User: Here are a target and an antibody Fv, numbered sequentially along each chain.

Target, a peptidase A2 domain-containing protein from the Microgenomates group: MSLTSSRFPYIQVILRVLNNIFKVEALIDTGFDGDVTVPPEMILNGKSPRGYLPWTLASGTKVNAPYFLGKIKIGKFKPFNVLITALGDEPLVGRGVTDKFKVIFDHGRKVVIEL

Starting antibody: VH: QVQLQQSGTELMRPGASVKISCKAFGYTSTYYLMNWMKQRPGQGLDWIGYIDIAFGVTTNNRKFKGKATLTVDRSSSTAYMELSSLTSEDSAVYYCARGGDNLTGFAYWGQGTLVTVSA VL: DIVLTQSPTYLAVSLGQRATISCRASESLLFGRINFLHWYQQKPGQPPKLLIYRGSILNSGIPARFSGSGSRTDFTLTINPVETDDVATYYCQQSLEEPYTFGSGTKLEIK

Predicted starting complex, target first:
């Protein structure tokens, strides 16, 4: 069982959070040791987050980013629980997601996800 | 460092209402939750609820629905809890508390506010 | 509601020995990779003080003789070696599911 991306180094994921479903293309970031981040505008629409987490951005600027409890589904694999942080310009997946899989970066052209 | 200062001891009659304040000092942002706890003498802790300081949205323990009302004044960095229709069962120390810099429990606590309701 | 059962209720330990306090949750506190279980120390007339968060992470400023272990439903706070300053009541607390709940407490004494 595998998933192959159409764009490098992104994967298509389905996120379930706050009774909403989001189908997004997420950037794989092996330098990020958390689970998932999404742009704040994607998830904040007047609802209070579960809480806030301190972050230090690449610029050195410190922010408190809202977080949520959710699920991620990747291809035909079993969904699992993830922490989703509202931060940044595009959806990211980090090691909390990728460490559950064998992740193949194929010549800078595609990503293949296997167990 | 973040510090939380609560209003002083309240001596109350049954049926009255009381409003307890919790003011945050030090470097703080508005992006946090302020939690409230009740502790009766010699007993454990009950979580009352929290208020999201940025949005003013509250979540209450159903045990305290109708008893405790949580509000915030963002301009003064002050959270409030109002206890209504006081009875002797409301006699306790009340704490405000919030999390720290990491995803965790309550790293910062107010000093506590004693409420005594004379029956 | 998630019930947290602490044992023992009272614990008497000699100076320099190891104290072990147990907290069992009625439901798993693990969500993804995170256990939403925290430990506090409370002395008379003071607010609780956060010792350990997420089951095992030592809070800033807490001595290394405090440690936490366990996952899902079974958690342990260990104090080794016990010092006179450790005489207090200890609580576990979960923040996974509202209402947030505390254990009933464990009183530590020096024998």

Where do they meet?

Expert: The heavy chain covers the target's loop and strand from Ser48 to Pro54, plus Asn64 and Tyr67. The light chain meets target Asp35, Arg50, Leu69, Asn81, Val82 and Gly96. All structures and binding effects here are computed, not measured. Each step is compared with the reference, the best design so far.

User: What about heavy Tyr31 to Asn and Leu103 to Ile, with light Gly32 to Leu and Leu96 to Tyr?

Expert: Predicted affinity is far lower. Originally, heavy Tyr31 rests on target Tyr52 and its backbone bonds to Asn64, while heavy Leu103 lies against target Leu53 and Tyr67. The variant cannot be placed reliably, so no single swap can be blamed.

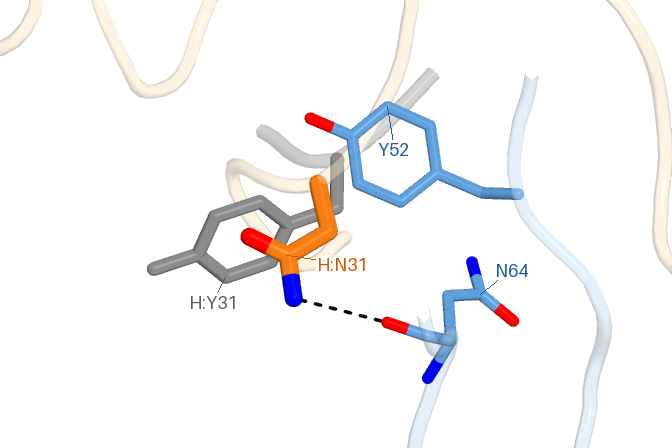
Heavy Tyr31 to Asn near target Tyr52 and Asn64, with the old side chain gray, the new orange and the target blue. Throughout, dashed lines are the polar contacts of just the one model drawn; the discussion ignores those that don't recur across predictions.

User: And heavy Tyr31 to Ser, Ala54 to Leu and Asn102 to Gln, with light Ser95 to Ile?

Expert: The predicted effect is negative. Heavy Ser31 still touches target Tyr52 but loses the Asn64 bond, and heavy Asp52 stops packing against target Ser48. The larger side chains add little contact in return.

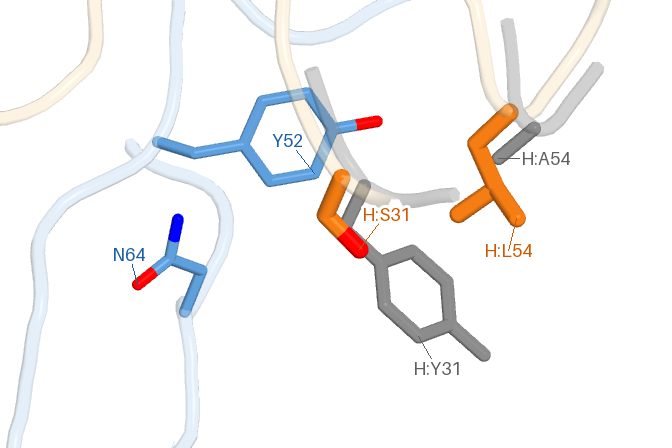
Heavy Tyr31 to Ser and Ala54 to Leu near target Tyr52 and Asn64.

User: Heavy Tyr31 to Leu, with light Phe31 to Pro, Phe36 to Gln and Ser95 to Trp?

Expert: This is predicted to bind far more weakly. No dependable pose emerges, though removing light Phe31's ring from target Leu69, Asn81 and Val82 plausibly sacrifices hydrophobic contact.

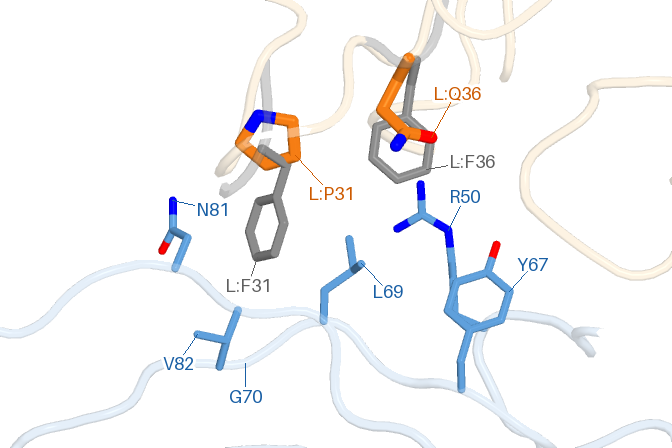
Light Phe31 to Pro and Phe36 to Gln, overlaid on the reference pose near target Arg50, Leu69 and Val82.

User: Heavy Val57 to Ser and Asn102 to Ile, with light Phe36 to Tyr and Leu96 to Tyr?

Expert: The predicted effect is strongly negative. In the reference, heavy Val57 touches target Ser48, and light Leu96's backbone bonds to target Arg50. The new arrangement is too uncertain to reveal a cause.

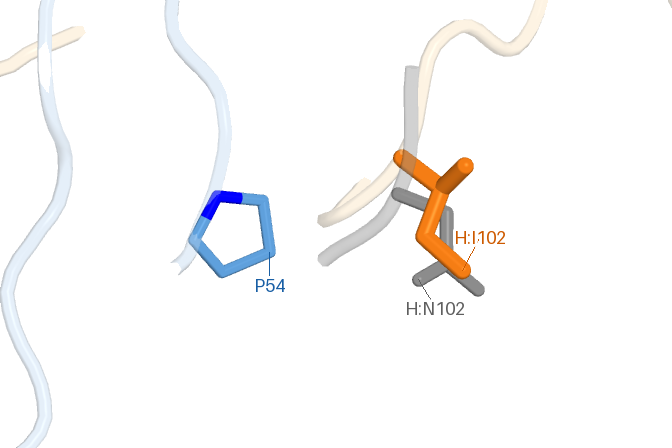
Heavy Asn102 to Ile near target Pro54.

User: Heavy Asp52 to Met and Asp101 to Trp, with light Phe31 to Glu and Gly32 to Ser?

Expert: Predicted affinity is much lower. The pose is unreliable, but methionine cannot reproduce heavy Asp52's hydrogen bonds to target Ser48 and Tyr52, and light Glu31 brings charge to a largely hydrophobic patch. Either could contribute.

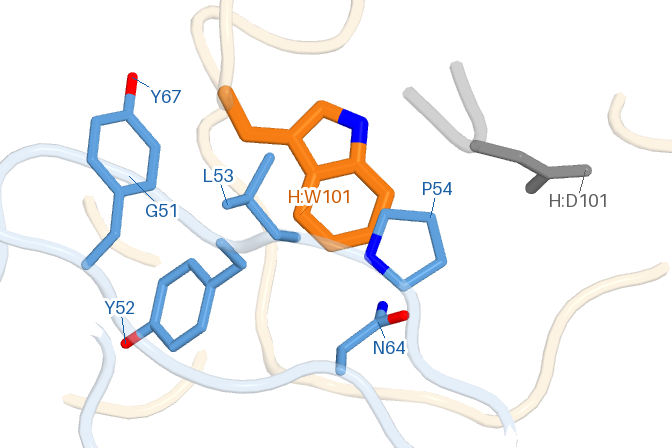
Heavy Asp101 to Trp, overlaid on the reference pose near target Tyr52, Pro54 and Asn64.

User: Heavy Tyr31 to Trp, Tyr32 to Phe, Ala54 to Gly and Leu103 to Tyr?

Expert: The variant is predicted to bind much more weakly. Heavy Trp31 stays on target Tyr52 but loses the Asn64 bond. Heavy Tyr103 adds contact with target Leu83 and a backbone bond to Tyr67, so the contacts hardly explain so large a drop.

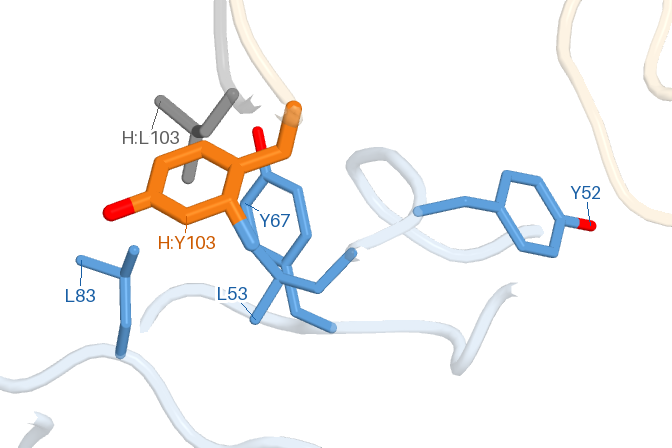
Heavy Leu103 to Tyr near target Leu53, Tyr67 and Leu83.

User: Heavy Tyr31 to Gly and Asn102 to Gly, with light Gly32 to Ala and Glu98 to Leu?

Expert: Predicted affinity is higher, and this becomes the reference. Heavy Gly31 gives up packing on target Tyr52 but keeps the Asn64 bond, which needs no side chain. Light Ala32's methyl reaches target Val82. Heavy Gly102 grazes target Leu53 and Pro54, and light Leu98 grazes target Arg50. Meanwhile heavy Asp52 shifts from target Ser48 to Pro49. Smaller heavy-chain residues may let the loops settle, but this step cannot separate the four swaps.

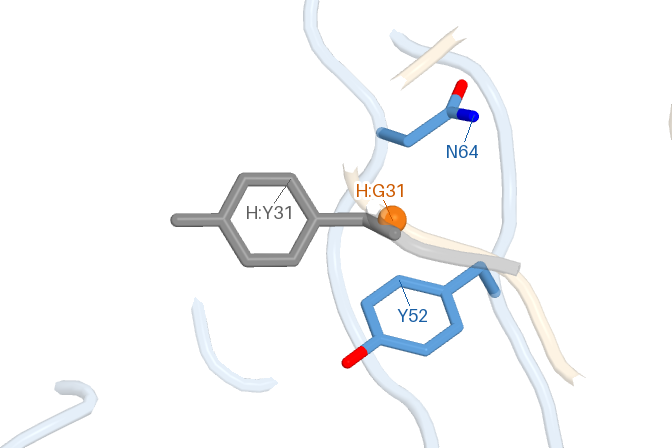
Heavy Tyr31 to Gly near target Tyr52 and Asn64.

User: Heavy Gly31 to Ile, Asp52 to Glu and Asp101 to Gln, with light Phe31 to Tyr?

Expert: The predicted effect is strongly negative. Heavy Ile31 trades the bond to target Asn64 for packing on Tyr52, heavy Glu52 loses target Pro49, and heavy Gln101 only brushes target Pro54. Light Tyr31 gains a hydrogen bond to target Gly70's backbone, apparently without compensating.

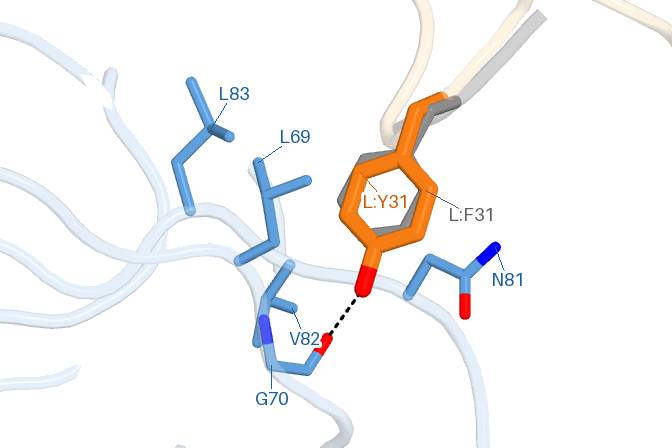
Light Phe31 to Tyr near target Leu69, Gly70, Asn81 and Leu83.

User: Heavy Ser29 to Gln and Tyr32 to Gly, with light Ala32 to Glu and Arg33 to Lys?

Expert: Predicted affinity is lower. Light Lys33 keeps the positive charge but loses arginine's salt bridge to target Asp35 and bond to Gly96. Light Glu32 pairs with target Lys100 yet sits near Asp35, which probably repels it. Heavy Gln29 packs against target Asn64 without serine's hydrogen bond.

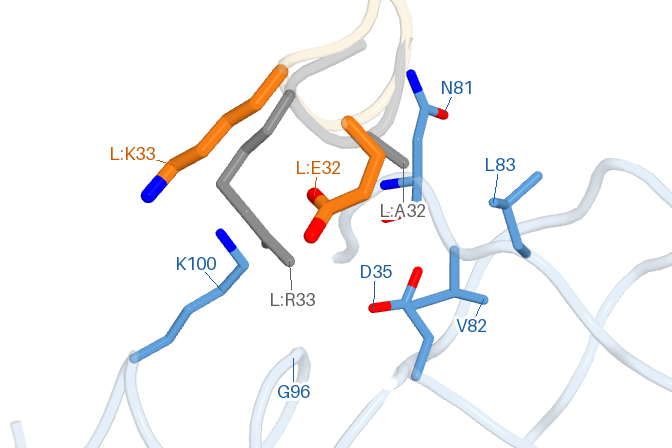
Light Ala32 to Glu and Arg33 to Lys near target Asp35, Gly96 and Lys100.

User: Heavy Phe55 to Ile and Asp101 to Phe, with light Ala32 to Tyr and Tyr100 to Asp?

Expert: It is predicted to bind more weakly. Light Tyr32 leaves target Val82 for Asn81 and Lys100, and bonds to Gly96 while light Arg33 loses that bond. Light Asp100 gains a salt bridge with target Arg50, and the heavy swaps add little. The contacts single out no cause.

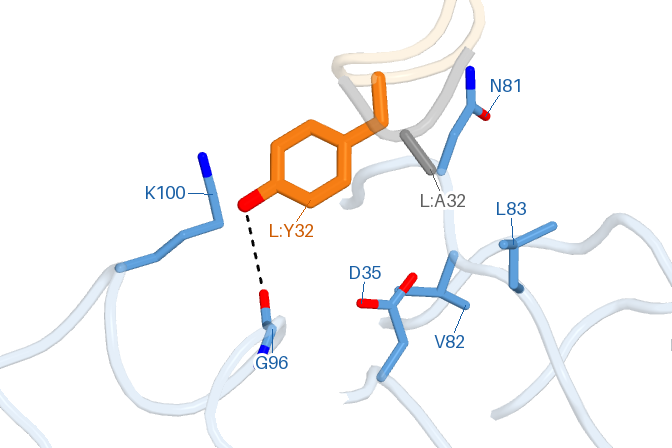
Light Ala32 to Tyr near target Asn81, Val82, Gly96 and Lys100.

User: What about light Leu98 back to Glu, alone?

Expert: The predicted effect is negative. Where leucine only grazed target Arg50, glutamate forms a salt bridge, while heavy Asp52 loses target Pro49. The ion pair may not repay the cost of stripping water from both charges. This suggests leucine contributed to the earlier gain.

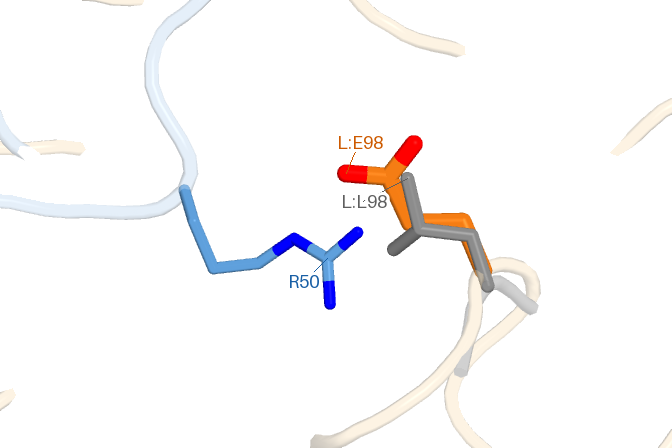
Light Leu98 to Glu beside target Arg50.

User: Heavy Leu103 to Phe?

Expert: Predicted affinity is lower. The ring keeps target Leu53 and Tyr67 and adds Leu83, so lost contact is not the explanation. Leucine's shape may simply suit this hydrophobic patch better.

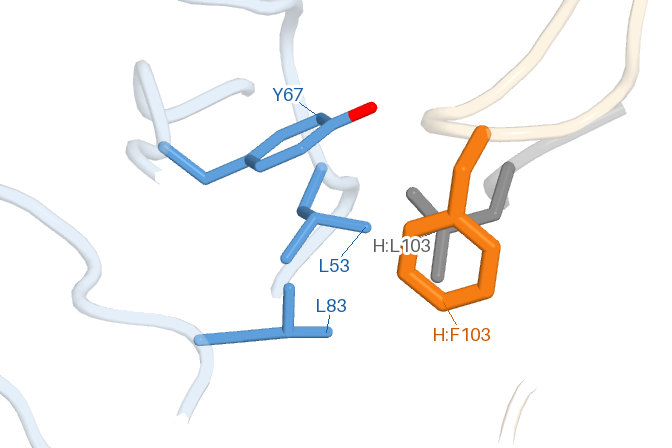
Heavy Leu103 to Phe near target Leu53, Tyr67 and Leu83.

User: Heavy Gly102 to His?

Expert: This is predicted to bind more weakly. Glycine's faint contact with target Leu53 and Pro54 disappears, and histidine finds no lasting partner. The loop may need glycine's flexibility or small size.

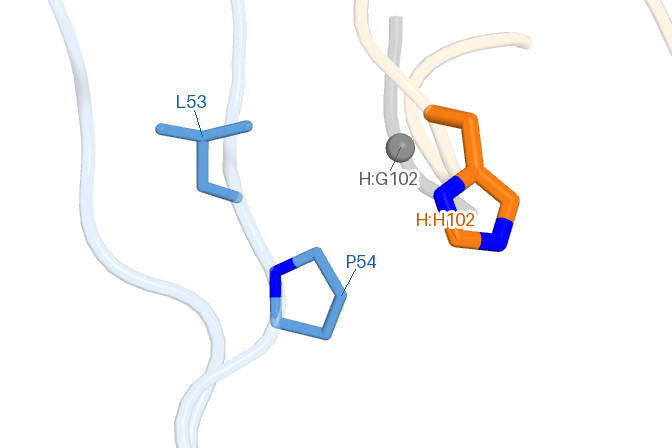
Heavy Gly102 to His near target Leu53 and Pro54.

User: Heavy Phe55 to Gln?

Expert: The predicted effect is positive, making this the reference. Phenylalanine only skimmed target Leu44 and Tyr52. Glutamine packs against Leu44 and hydrogen-bonds to the backbone of Gly46 and Lys47. This target loop appears to offer polar groups that an amide can bond to and a hydrophobic side chain cannot.

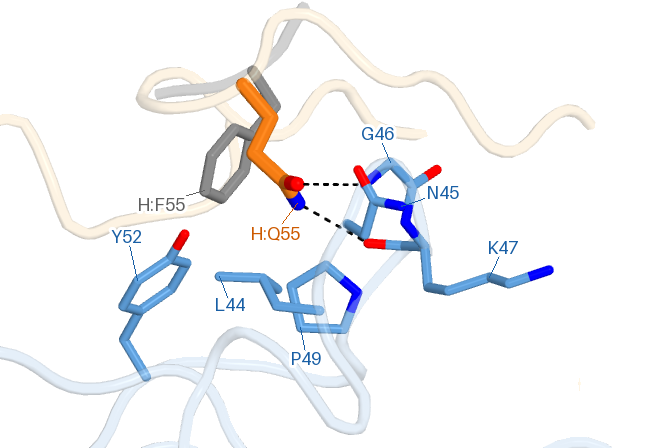
Heavy Phe55 to Gln near target Leu44, Gly46 and Lys47.

User: Heavy Tyr50 to Val?

Expert: Predicted affinity is lower. Tyrosine hydrogen-bonds to target Pro49's backbone, whereas valine lacks both the reach and the hydroxyl. Heavy Thr59 also loses its bond to target Ser48, suggesting that the tyrosine supports its neighbors.

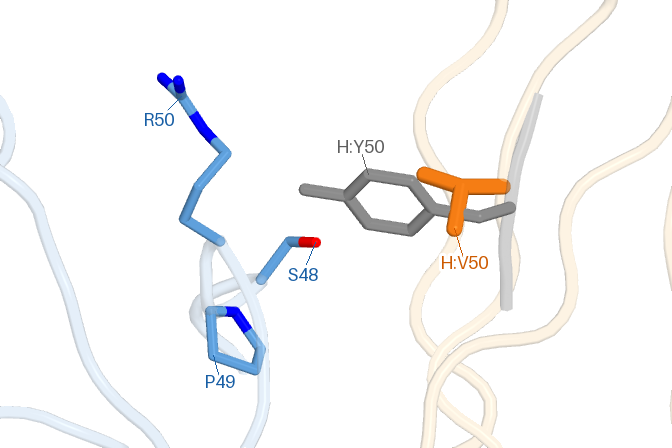
Heavy Tyr50 to Val near target Ser48, Pro49 and Arg50.

User: Light Ser95 to Gln?

Expert: Predicted affinity is about the same, so the reference stays. Serine only brushes target Arg50 and glutamine makes no consistent contact, so little seems at stake.

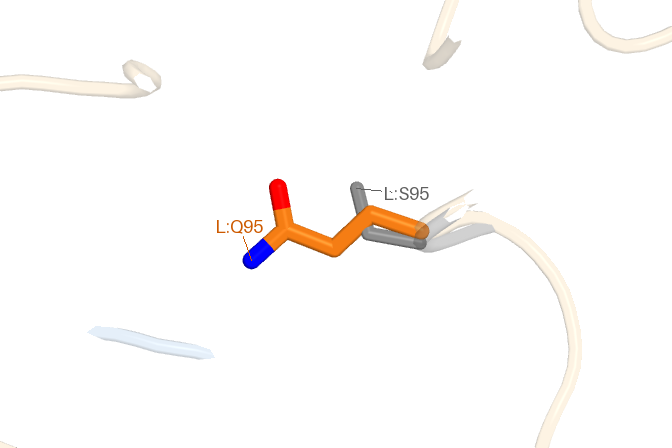
Light Ser95 to Gln, with no target residue close enough to show.

User: Which design is best overall?

Expert: The one carrying heavy Gly31, Gln55 and Gly102 with light Ala32 and Leu98. It is predicted to bind far more tightly than the start, with a confidently modelled interface.

Its sequence: VH: QVQLQQSGTELMRPGASVKISCKAFGYTSTGYLMNWMKQRPGQGLDWIGYIDIAQGVTTNNRKFKGKATLTVDRSSSTAYMELSSLTSEDSAVYYCARGGDGLTGFAYWGQGTLVTVSA VL: DIVLTQSPTYLAVSLGQRATISCRASESLLFARINFLHWYQQKPGQPPKLLIYRGSILNSGIPARFSGSGSRTDFTLTINPVETDDVATYYCQQSLELPYTFGSGTKLEIK

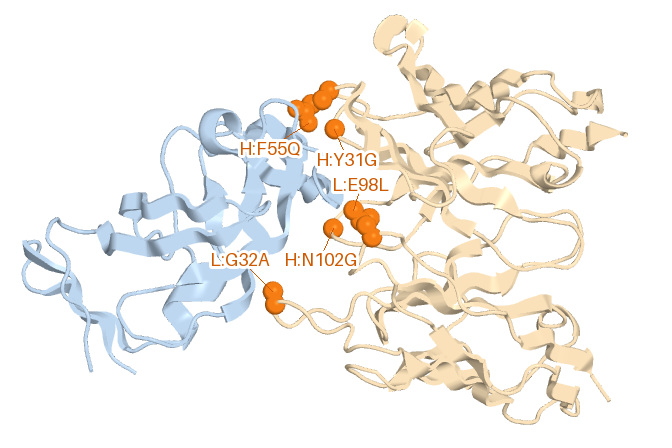
The final complex, with the target pale blue, the antibody pale orange and changed side chains as orange spheres.

User: So what does this target want?

Expert: The predictions favor hydrogen-bonding side chains along the target's Gly46 to Tyr52 stretch: heavy Gln55 and Tyr50, each tested alone, alongside Asp52 and Thr59. Heavy Ser29 and Gly31's backbone hold target Asn64, and heavy 102 does best as glycine.

They favor hydrophobic cover elsewhere: heavy Leu33 on target Arg50 to Tyr52, heavy Leu103 on target Leu53, Tyr67 and Leu83, and light Phe31 and Ala32 over target Leu69 and Asn81 to Leu83. Light Arg33 pairs with target Asp35, while light Leu98 and Leu96's backbone meet target Arg50. Support for light 31 to 33 comes only from grouped swaps.

They disfavor rings at heavy 102 and 103, shortening heavy Tyr50, and glutamate at light 98. An extra contact or salt bridge does not by itself raise predicted affinity.